Interviewer: The target is a glyoxalase from Streptomyces: MSTPAAGPPLPVTTLLAVAPVTDLPRATTWYTHLLGRPADTHPMPSLAEWQLTPDTWLQLFHSPEHAGSTLINIGVPDLDRALAELAERGLEADTPQEGAGGTVRFAALYDPEGNRVTLIEGRG

The starting nanobody, numbered sequentially along its chain, is: EVQLVESGGGLVQAGGSLRLSCVASGIILPNGAMAWYRQPPGNERDWVATILGGMTDYADSVKGRFTVSRDNAKNTLYLQMNSLEPEDTATYYCWDKSHDIWGQGTLVTVSS

This is the structural model for those sequences.
Amino acid sequence: MSTPAAGPPLPVTTLLAVAPVTDLPRATTWYTHLLGRPADTHPMPSLAEWQLTPDTWLQLFHSPEHAGSTLINIGVPDLDRALAELAERGLEADTPQEGAGGTVRFAALYDPEGNRVTLIEGRG
Amino acid sequence: EVQLVESGGGLVQAGGSLRLSCVASGIILPNGAMAWYRQPPGNERDWVATILGGMTDYADSVKGRFTVSRDNAKNTLYLQMNSLEPEDTATYYCWDKSHDIWGQGTLVTVSS
């Protein structure tokens, strides 16, 4: 006998995360190195975007007045491997940290605007 | 199905103003990227302005003169065009990034 379910969850189909930037070409280069490939689309001068998963996108948008305060968390399957590959591409991260009794490991990187990108590996 | 219909174009003297509207007839992504482009006669389509969420950006040629805005309740994207110049003469199109669809355009003619 199943427990009665709460009301239905929000039926999410897509997530688009936006990072406002002051220098779109420079930011695009940094995220190309982070993600290991060029933007999937650059549909207009103000916008570059990568499809991170089938339903998830990262968008860089030129908006100087909103730039520099974005925090993005990206889950990866193997943090040590990811950091080693990023170091080969010239990207350095903060020292990895642990949380939740060792069930989560994470490390932050900072783009040229000062936006924080944290790579997270869940072990739990 | 989403369709975009622009309106508000016409003939205006240099120095004048117009406001263009782009009405969506279906579900669009709230706060998603939408843009205005323009195509001068016999030329390629040029980017004019983008709105994404509450953020906006403009081509250098129109910055300070044009303002893009959006009314999500009315499913409408606007372009307020001030201090119009003859080189602003073009067919203006709105574009919805999420559906990759264009309107049919509205003609703006700026006479000297």
């Amino acid at each position: 006998m199943s427990t009665p379910a709460a009301g239905p969850p929000l039926p999410v189909t897509t997530l688009l995360a936006v990072a406002p930037v002051t220098d779109l070409p420079r930011a695009t280069t940094w995220y190309t190195h982070l993600l290991g490939r060029p933007a999937d689309t650059h549909p207009m001068p103000s916008l570059a975007e990568w499809q991170l998963t089938p339903d998830t996108w990262l968008q860089l948008f030129h908006s100087p007045e909103h730039a520099g305060s974005t925090l993005i968390n990206i889950g990866v399957p193997d943090l040590d491997r990811a950091l080693a590959e990023l170091a080969e591409r010239g990207l350095e991260a903060d020292t990895p940290q642990e949380g939740a009794g060792g069930t989560v490991r994470f490390a932050a990187l900072y783009d040229p605007e000062g936006n924080r990108v944290t790579l997270i590996e869940g072990r739990g | 199905e989403v369709q975009l219909v622009e309106s508000g174009g016409g003939l205006v003297q240099a120095g004048g103003s117009l406001r263009l509207s782009c009405v969506a007839s279906g579900i669009i992504l709230p706060n998603g990227a939408m843009a205005w482009y323009r195509q001068p006669p016999g030329n390629e389509r040029d980017w004019v302005a983008t709105i994404l969420g509450g953020m906006t950006d403009y081509a250098d040629s129109v910055k300070g003169r044009f303002t893009v805005s959006r009314d999500n309740a009315k499913n409408t994207l606007y372009l307020q065009m001030n201090s119009l110049e003859p080189e602003d003469t073009a067919t203006y199109y709105c574009w919805d990034k999420s559906h990759d669809i264009w309107g049919q355009g509205t003609l703006v003619t700026v006479s000297s």

Designer: Every structure and outcome here is computed, and none is measured in an assay.

Interviewer: Is it true that L52P+D57I+K97I would leave binding to the target unaffected?

Designer: No, predicted binding drops sharply. In the binder's CDR2, L52 rests against target V18 and F61, while D57 hydrogen-bonds to target S46 and H62. In CDR3, K97 forms a salt bridge with target E49. Isoleucine can supply neither polar interaction, and proline restricts the backbone. The candidate has no reliable placement, and the blame can't be divided among its mutations.

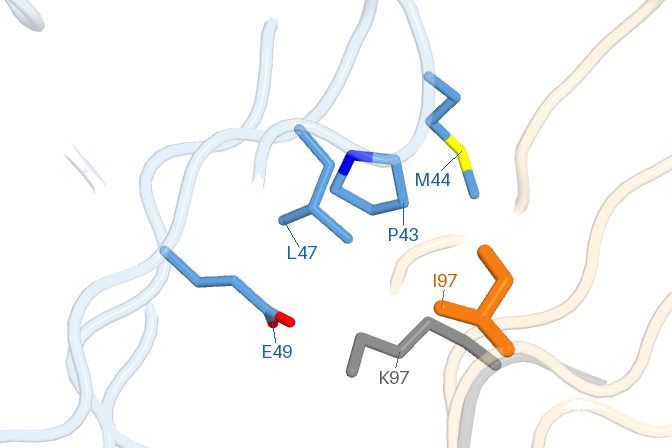
K97I, overlaid on the earlier pose near target P43, M44, L47 and E49, with the old side chain gray, the new one orange and target residues blue. These views use one predicted model apiece and draw its polar contacts as dashes; only those that persist from model to model count as bonds in the text.

Interviewer: Can you tell me whether D57P alone improves or worsens binding?

Designer: It worsens predicted binding greatly, leaving no dependable pose. Proline lacks the carboxylate that bonds to target S46 and H62, and it may also distort CDR2.

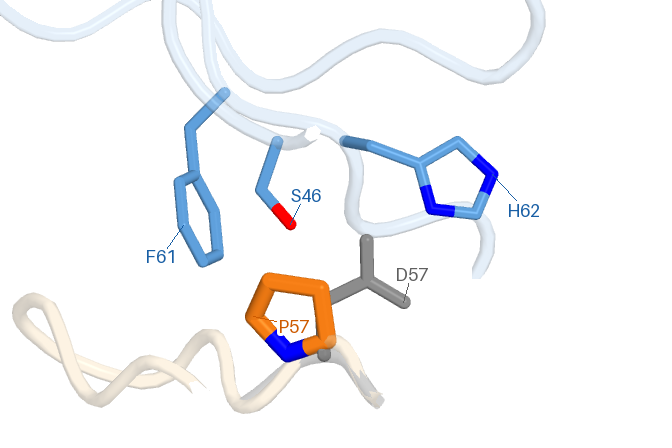
D57P, overlaid on the earlier pose beside target S46, F61 and H62.

Interviewer: Is the nanobody a worse binder after A33K than the running best is?

Designer: Yes, far worse in the prediction. A33, in CDR1, only grazes target L47, and with lysine the complex becomes uncertain. A long, charged side chain probably fits poorly beside that hydrophobic residue.

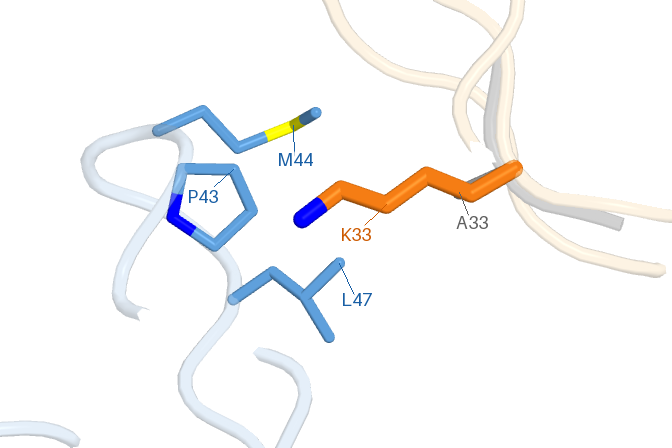
A33K, overlaid on the earlier pose near target P43, M44 and L47.

Interviewer: Would T50Y+L52T+T56L, all in CDR2, leave binding unaffected?

Designer: No, computed binding falls a long way. The binder's T50 sits against target M44 and F61, L52 covers V18 and F61, and T56 just brushes F61 and H62. No convincing pose survives. Tyrosine could crowd position 50 while threonine offers less hydrophobic surface at 52, but this candidate doesn't separate those effects.

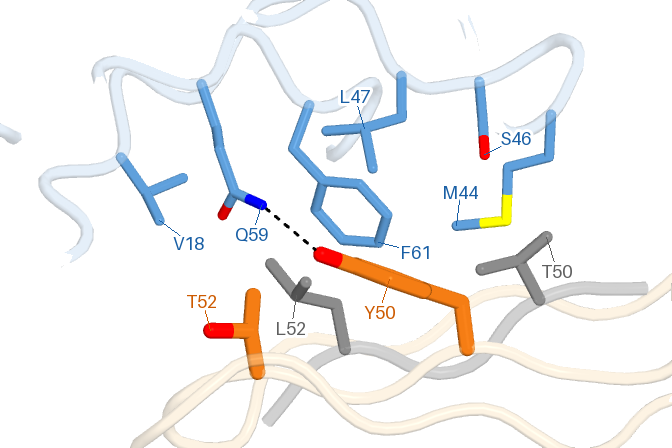
T50Y and L52T with target V18, M44, S46, L47, Q59 and F61.

Interviewer: Does A35K+T50I+L52Y improve or worsen binding?

Designer: It worsens predicted binding, and the nanobody's placement is again unclear. The binder's A35 lies against target M44, so lysine would bring bulk and charge to a nonpolar contact. That is a plausible cause, though the larger side chains at 50 and 52, both facing target F61, could also contribute.

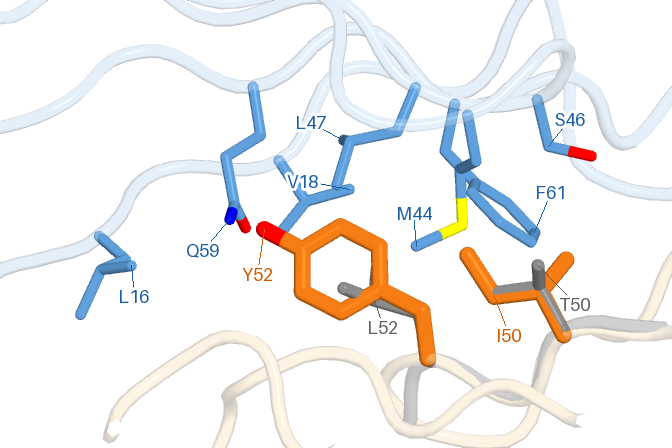
L52Y and T50I, overlaid on the earlier pose near target V18, M44, L47 and F61.

Interviewer: Is it a worse binder after L29Y+T56S+D57A?

Designer: Yes, it is expected to bind worse. In CDR1, Y29 loses the faint contact L29 has with target L16, while S56 brushes target F61 and H62 much as threonine does. A57 leans on target F61 but gives up the hydrogen bonds to S46 and H62, which makes it the likeliest suspect.

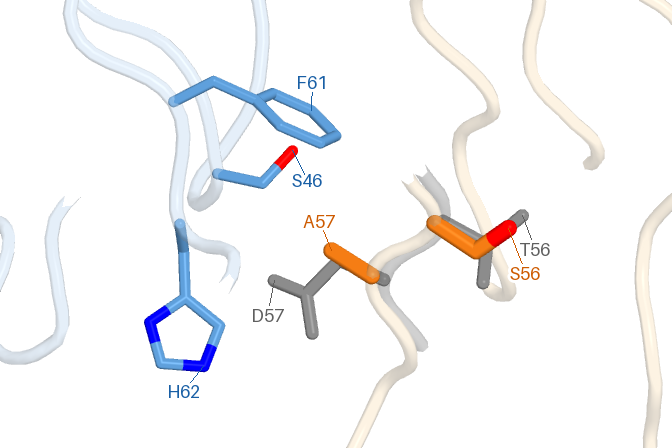
D57A and T56S beside target S46, F61 and H62.

Interviewer: Would D57A by itself leave binding unaffected?

Designer: No, predicted binding drops, this time without a trustworthy pose. Trimming the aspartate is enough to hurt. Together with D57P, that suggests the binder needs a hydrogen-bonding side chain facing target S46 and H62.

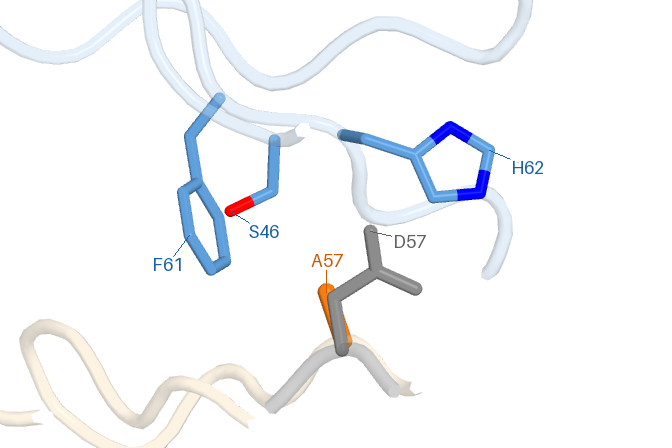
D57A with target S46, F61 and H62.

Interviewer: Can you tell me whether S98P improves or worsens binding?

Designer: Neither; it looks neutral in the prediction. This CDR3 position makes no consistent contact with the target as serine or as proline. The starting design remains the running best.

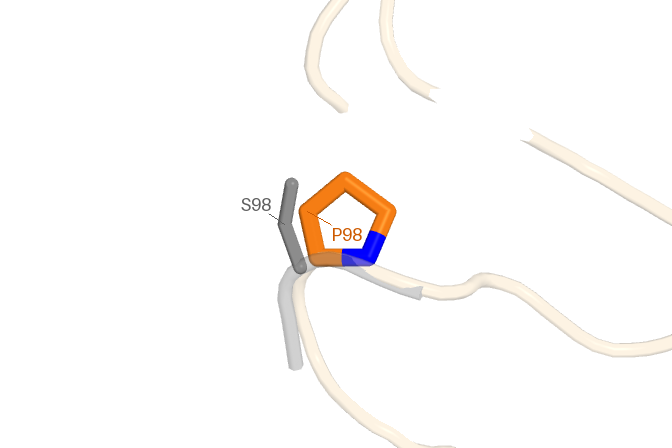
S98P, with no target residue close enough to draw.

Interviewer: Is the nanobody a worse binder after A33P?

Designer: No, it is predicted to bind better. Where alanine only grazes target L47, proline nestles against both L47 and M44. Its compact, nonpolar ring seems to suit this spot in a way lysine doesn't. The binder's T50 also gains contact with target S46, and K97 with M44, although framework Y37 loses its hydrogen bond to the backbone of target P43. A33P is carried forward into the running best.

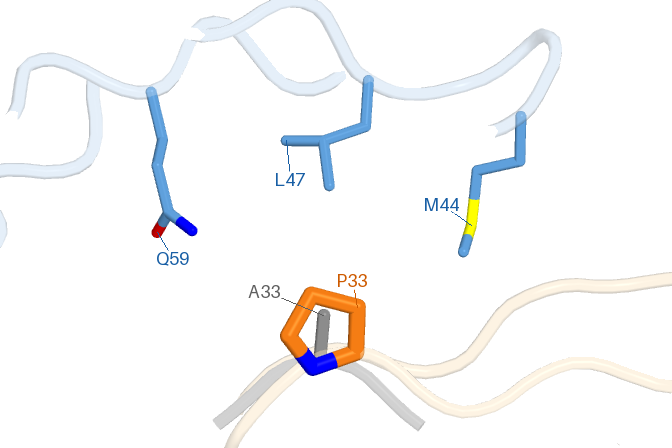
A33P beside target M44, L47 and Q59.

Interviewer: With P33 in place, is it true that S98P would leave binding unaffected?

Designer: No, here computed binding drops. Neither residue has a lasting contact with the target, so the contacts don't explain it. A mutation that looks neutral in one background need not be neutral in another.

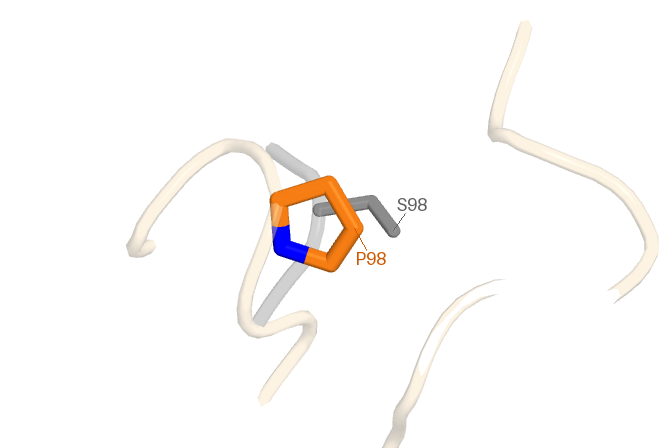
S98P in the P33 background, with no target residue near enough to show.

Interviewer: Does D57E improve or worsen binding?

Designer: It worsens predicted binding. Glutamate still touches target S46 and H62 and hydrogen-bonds to H62, but the bond to S46 goes. The binder's T50 also loses touch with S46, while its framework W47 picks up that contact. The charge is unchanged, so the shorter reach of aspartate appears to matter.

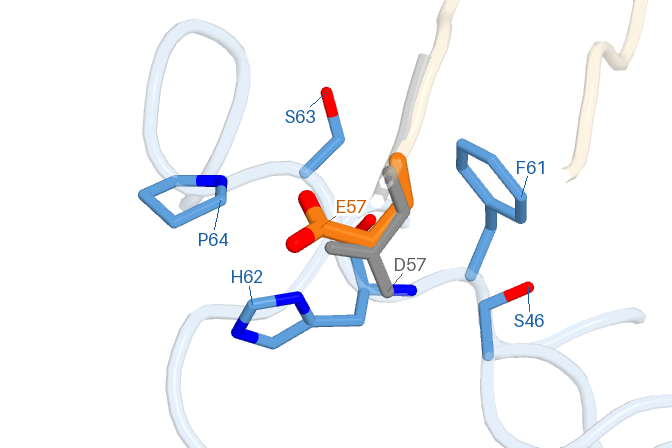
D57E near target S46, F61, H62, S63 and P64.

Interviewer: Is it a worse binder after L29F than the running best is?

Designer: Yes, the prediction is worse. Neither side chain at 29 steadily engages the target, yet the binder's P33 loses contact with target M44, and T50 with S46. The effect may be indirect, through a shift in CDR1.

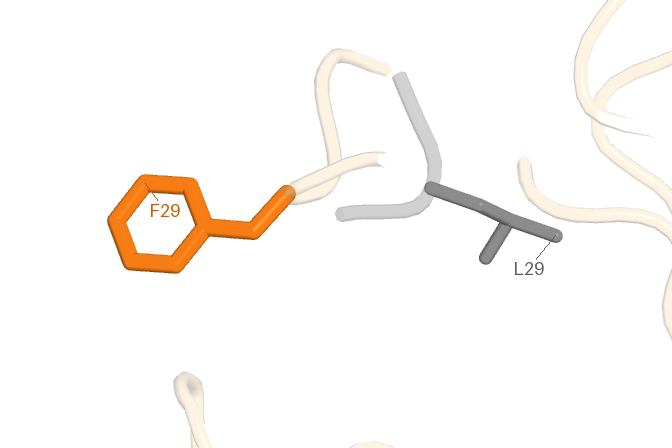
L29F, with the old binder overlaid on the new pose and no target residue close enough to draw.

Interviewer: Would T50F leave binding unaffected?

Designer: No, predicted binding falls steeply, and no credible pose remains. In the running best, T50 fits against target M44, S46 and F61 and hydrogen-bonds to S46. Phenylalanine removes the hydroxyl and adds a ring that probably has no room. The earlier candidates with tyrosine or isoleucine here are consistent with a tight site, though they carry other mutations.

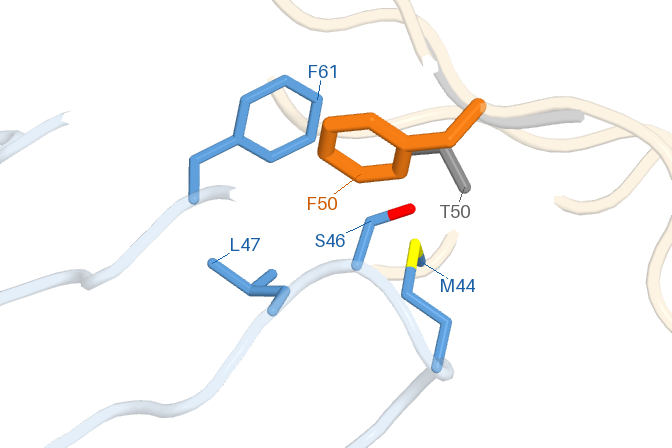
T50F, overlaid on the earlier pose among target M44, S46, L47 and F61.

Interviewer: Can you tell me whether K97Y improves or worsens binding?

Designer: It improves predicted binding. K97 touches target P43 and M44 and makes its salt bridge with E49. Tyrosine keeps P43 and M44, adds L47, and both rests against E49 and hydrogen-bonds to it. The ring likely suits the nonpolar patch while the hydroxyl satisfies the acid. The gain comes despite losses elsewhere: the binder's P33 parts from target M44, T50 parts from S46, and D57 no longer hydrogen-bonds to S46. K97Y joins A33P in the running best.

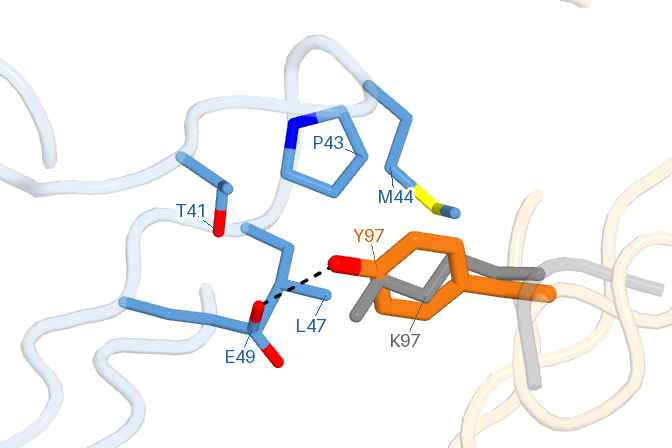
K97Y with target T41, P43, M44, L47 and E49.

Interviewer: Is it a worse binder after P30G+L52F+S98P?

Designer: No, it is expected to bind better. F52 keeps leucine's contacts with target V18 and F61 and extends to Q59, and the binder's P33 regains target M44. Positions 30 and 98 stay clear of the target before and after. A broader aromatic surface at 52 is an appealing explanation, but the glycine and proline could be reshaping their loops, so no single mutation earns the credit. All three are carried forward.

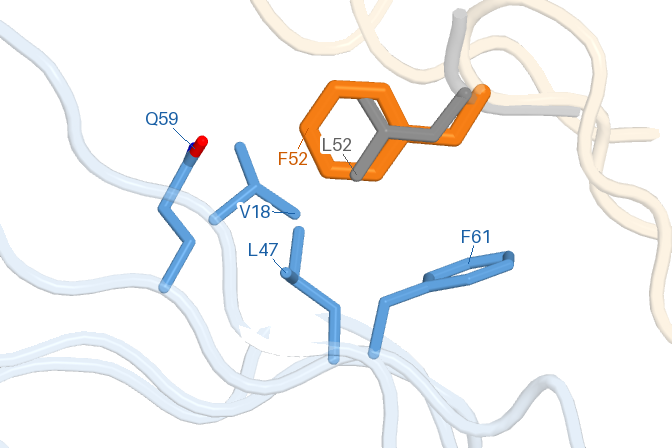
L52F beside target V18, L47, Q59 and F61.

Interviewer: Is it true that Y97M would leave binding unaffected?

Designer: No, modelled binding drops. Methionine still covers target P43, M44 and L47, but it loses both the contact and the hydrogen bond with E49. Hydrophobic packing alone seems to fall short of what tyrosine offers.

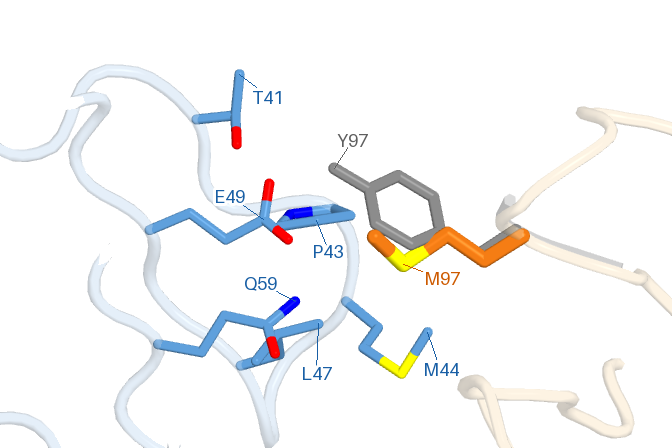
Y97M with target T41, P43, M44, L47, E49 and Q59.

Interviewer: Which design comes out best overall?

Designer: The one carrying P30G+A33P+L52F+K97Y+S98P. It is predicted to bind far better than the starting nanobody, with a confidently modelled interface, though whether it really binds is unknown.

Its sequence is: EVQLVESGGGLVQAGGSLRLSCVASGIILGNGPMAWYRQPPGNERDWVATIFGGMTDYADSVKGRFTVSRDNAKNTLYLQMNSLEPEDTATYYCWDYPHDIWGQGTLVTVSS

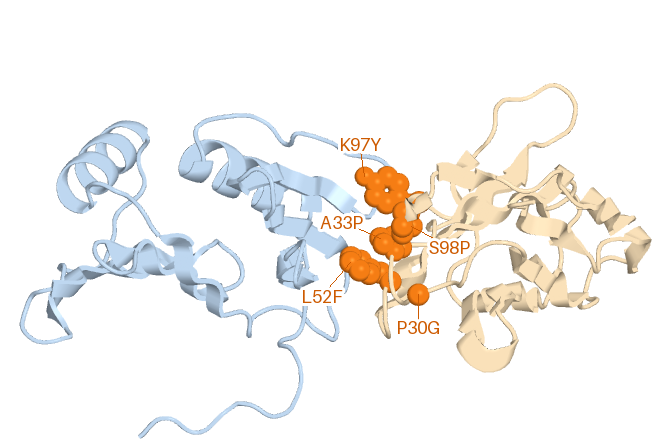
The whole final complex, with the target pale blue, the binder pale orange and side chains that differ from the start as orange spheres.

Interviewer: What does this target want from a binder?

Designer: The predictions favor nonpolar cover for the target's P43–P45 loop and nearby L47, with polar partners for E49 and H62. On the binder, that means a compact proline at 33 against M44 and L47, and a tyrosine at 97 that both packs there and hydrogen-bonds to E49. Binder W95 lies on target P43 and M44, and W47 on P45, though neither tryptophan is tested by mutation.

Around target F61, the predictions favor a small threonine at binder position 50 and a hydrophobic residue at 52, where phenylalanine reaches V18 and Q59 in the best combination. Binder M55, also untested, spans target P20, F61, S63 and H66. At 57, aspartate bonding to target H62 does better than alanine, proline or even glutamate.

They argue against lysine at 33, and less certainly at 35, against an aromatic ring at 50, and against leaving target E49 without a partner. Binder positions off the interface, such as 29 and 98, can still change predicted binding, so each mutation needs judging in the design that will carry it.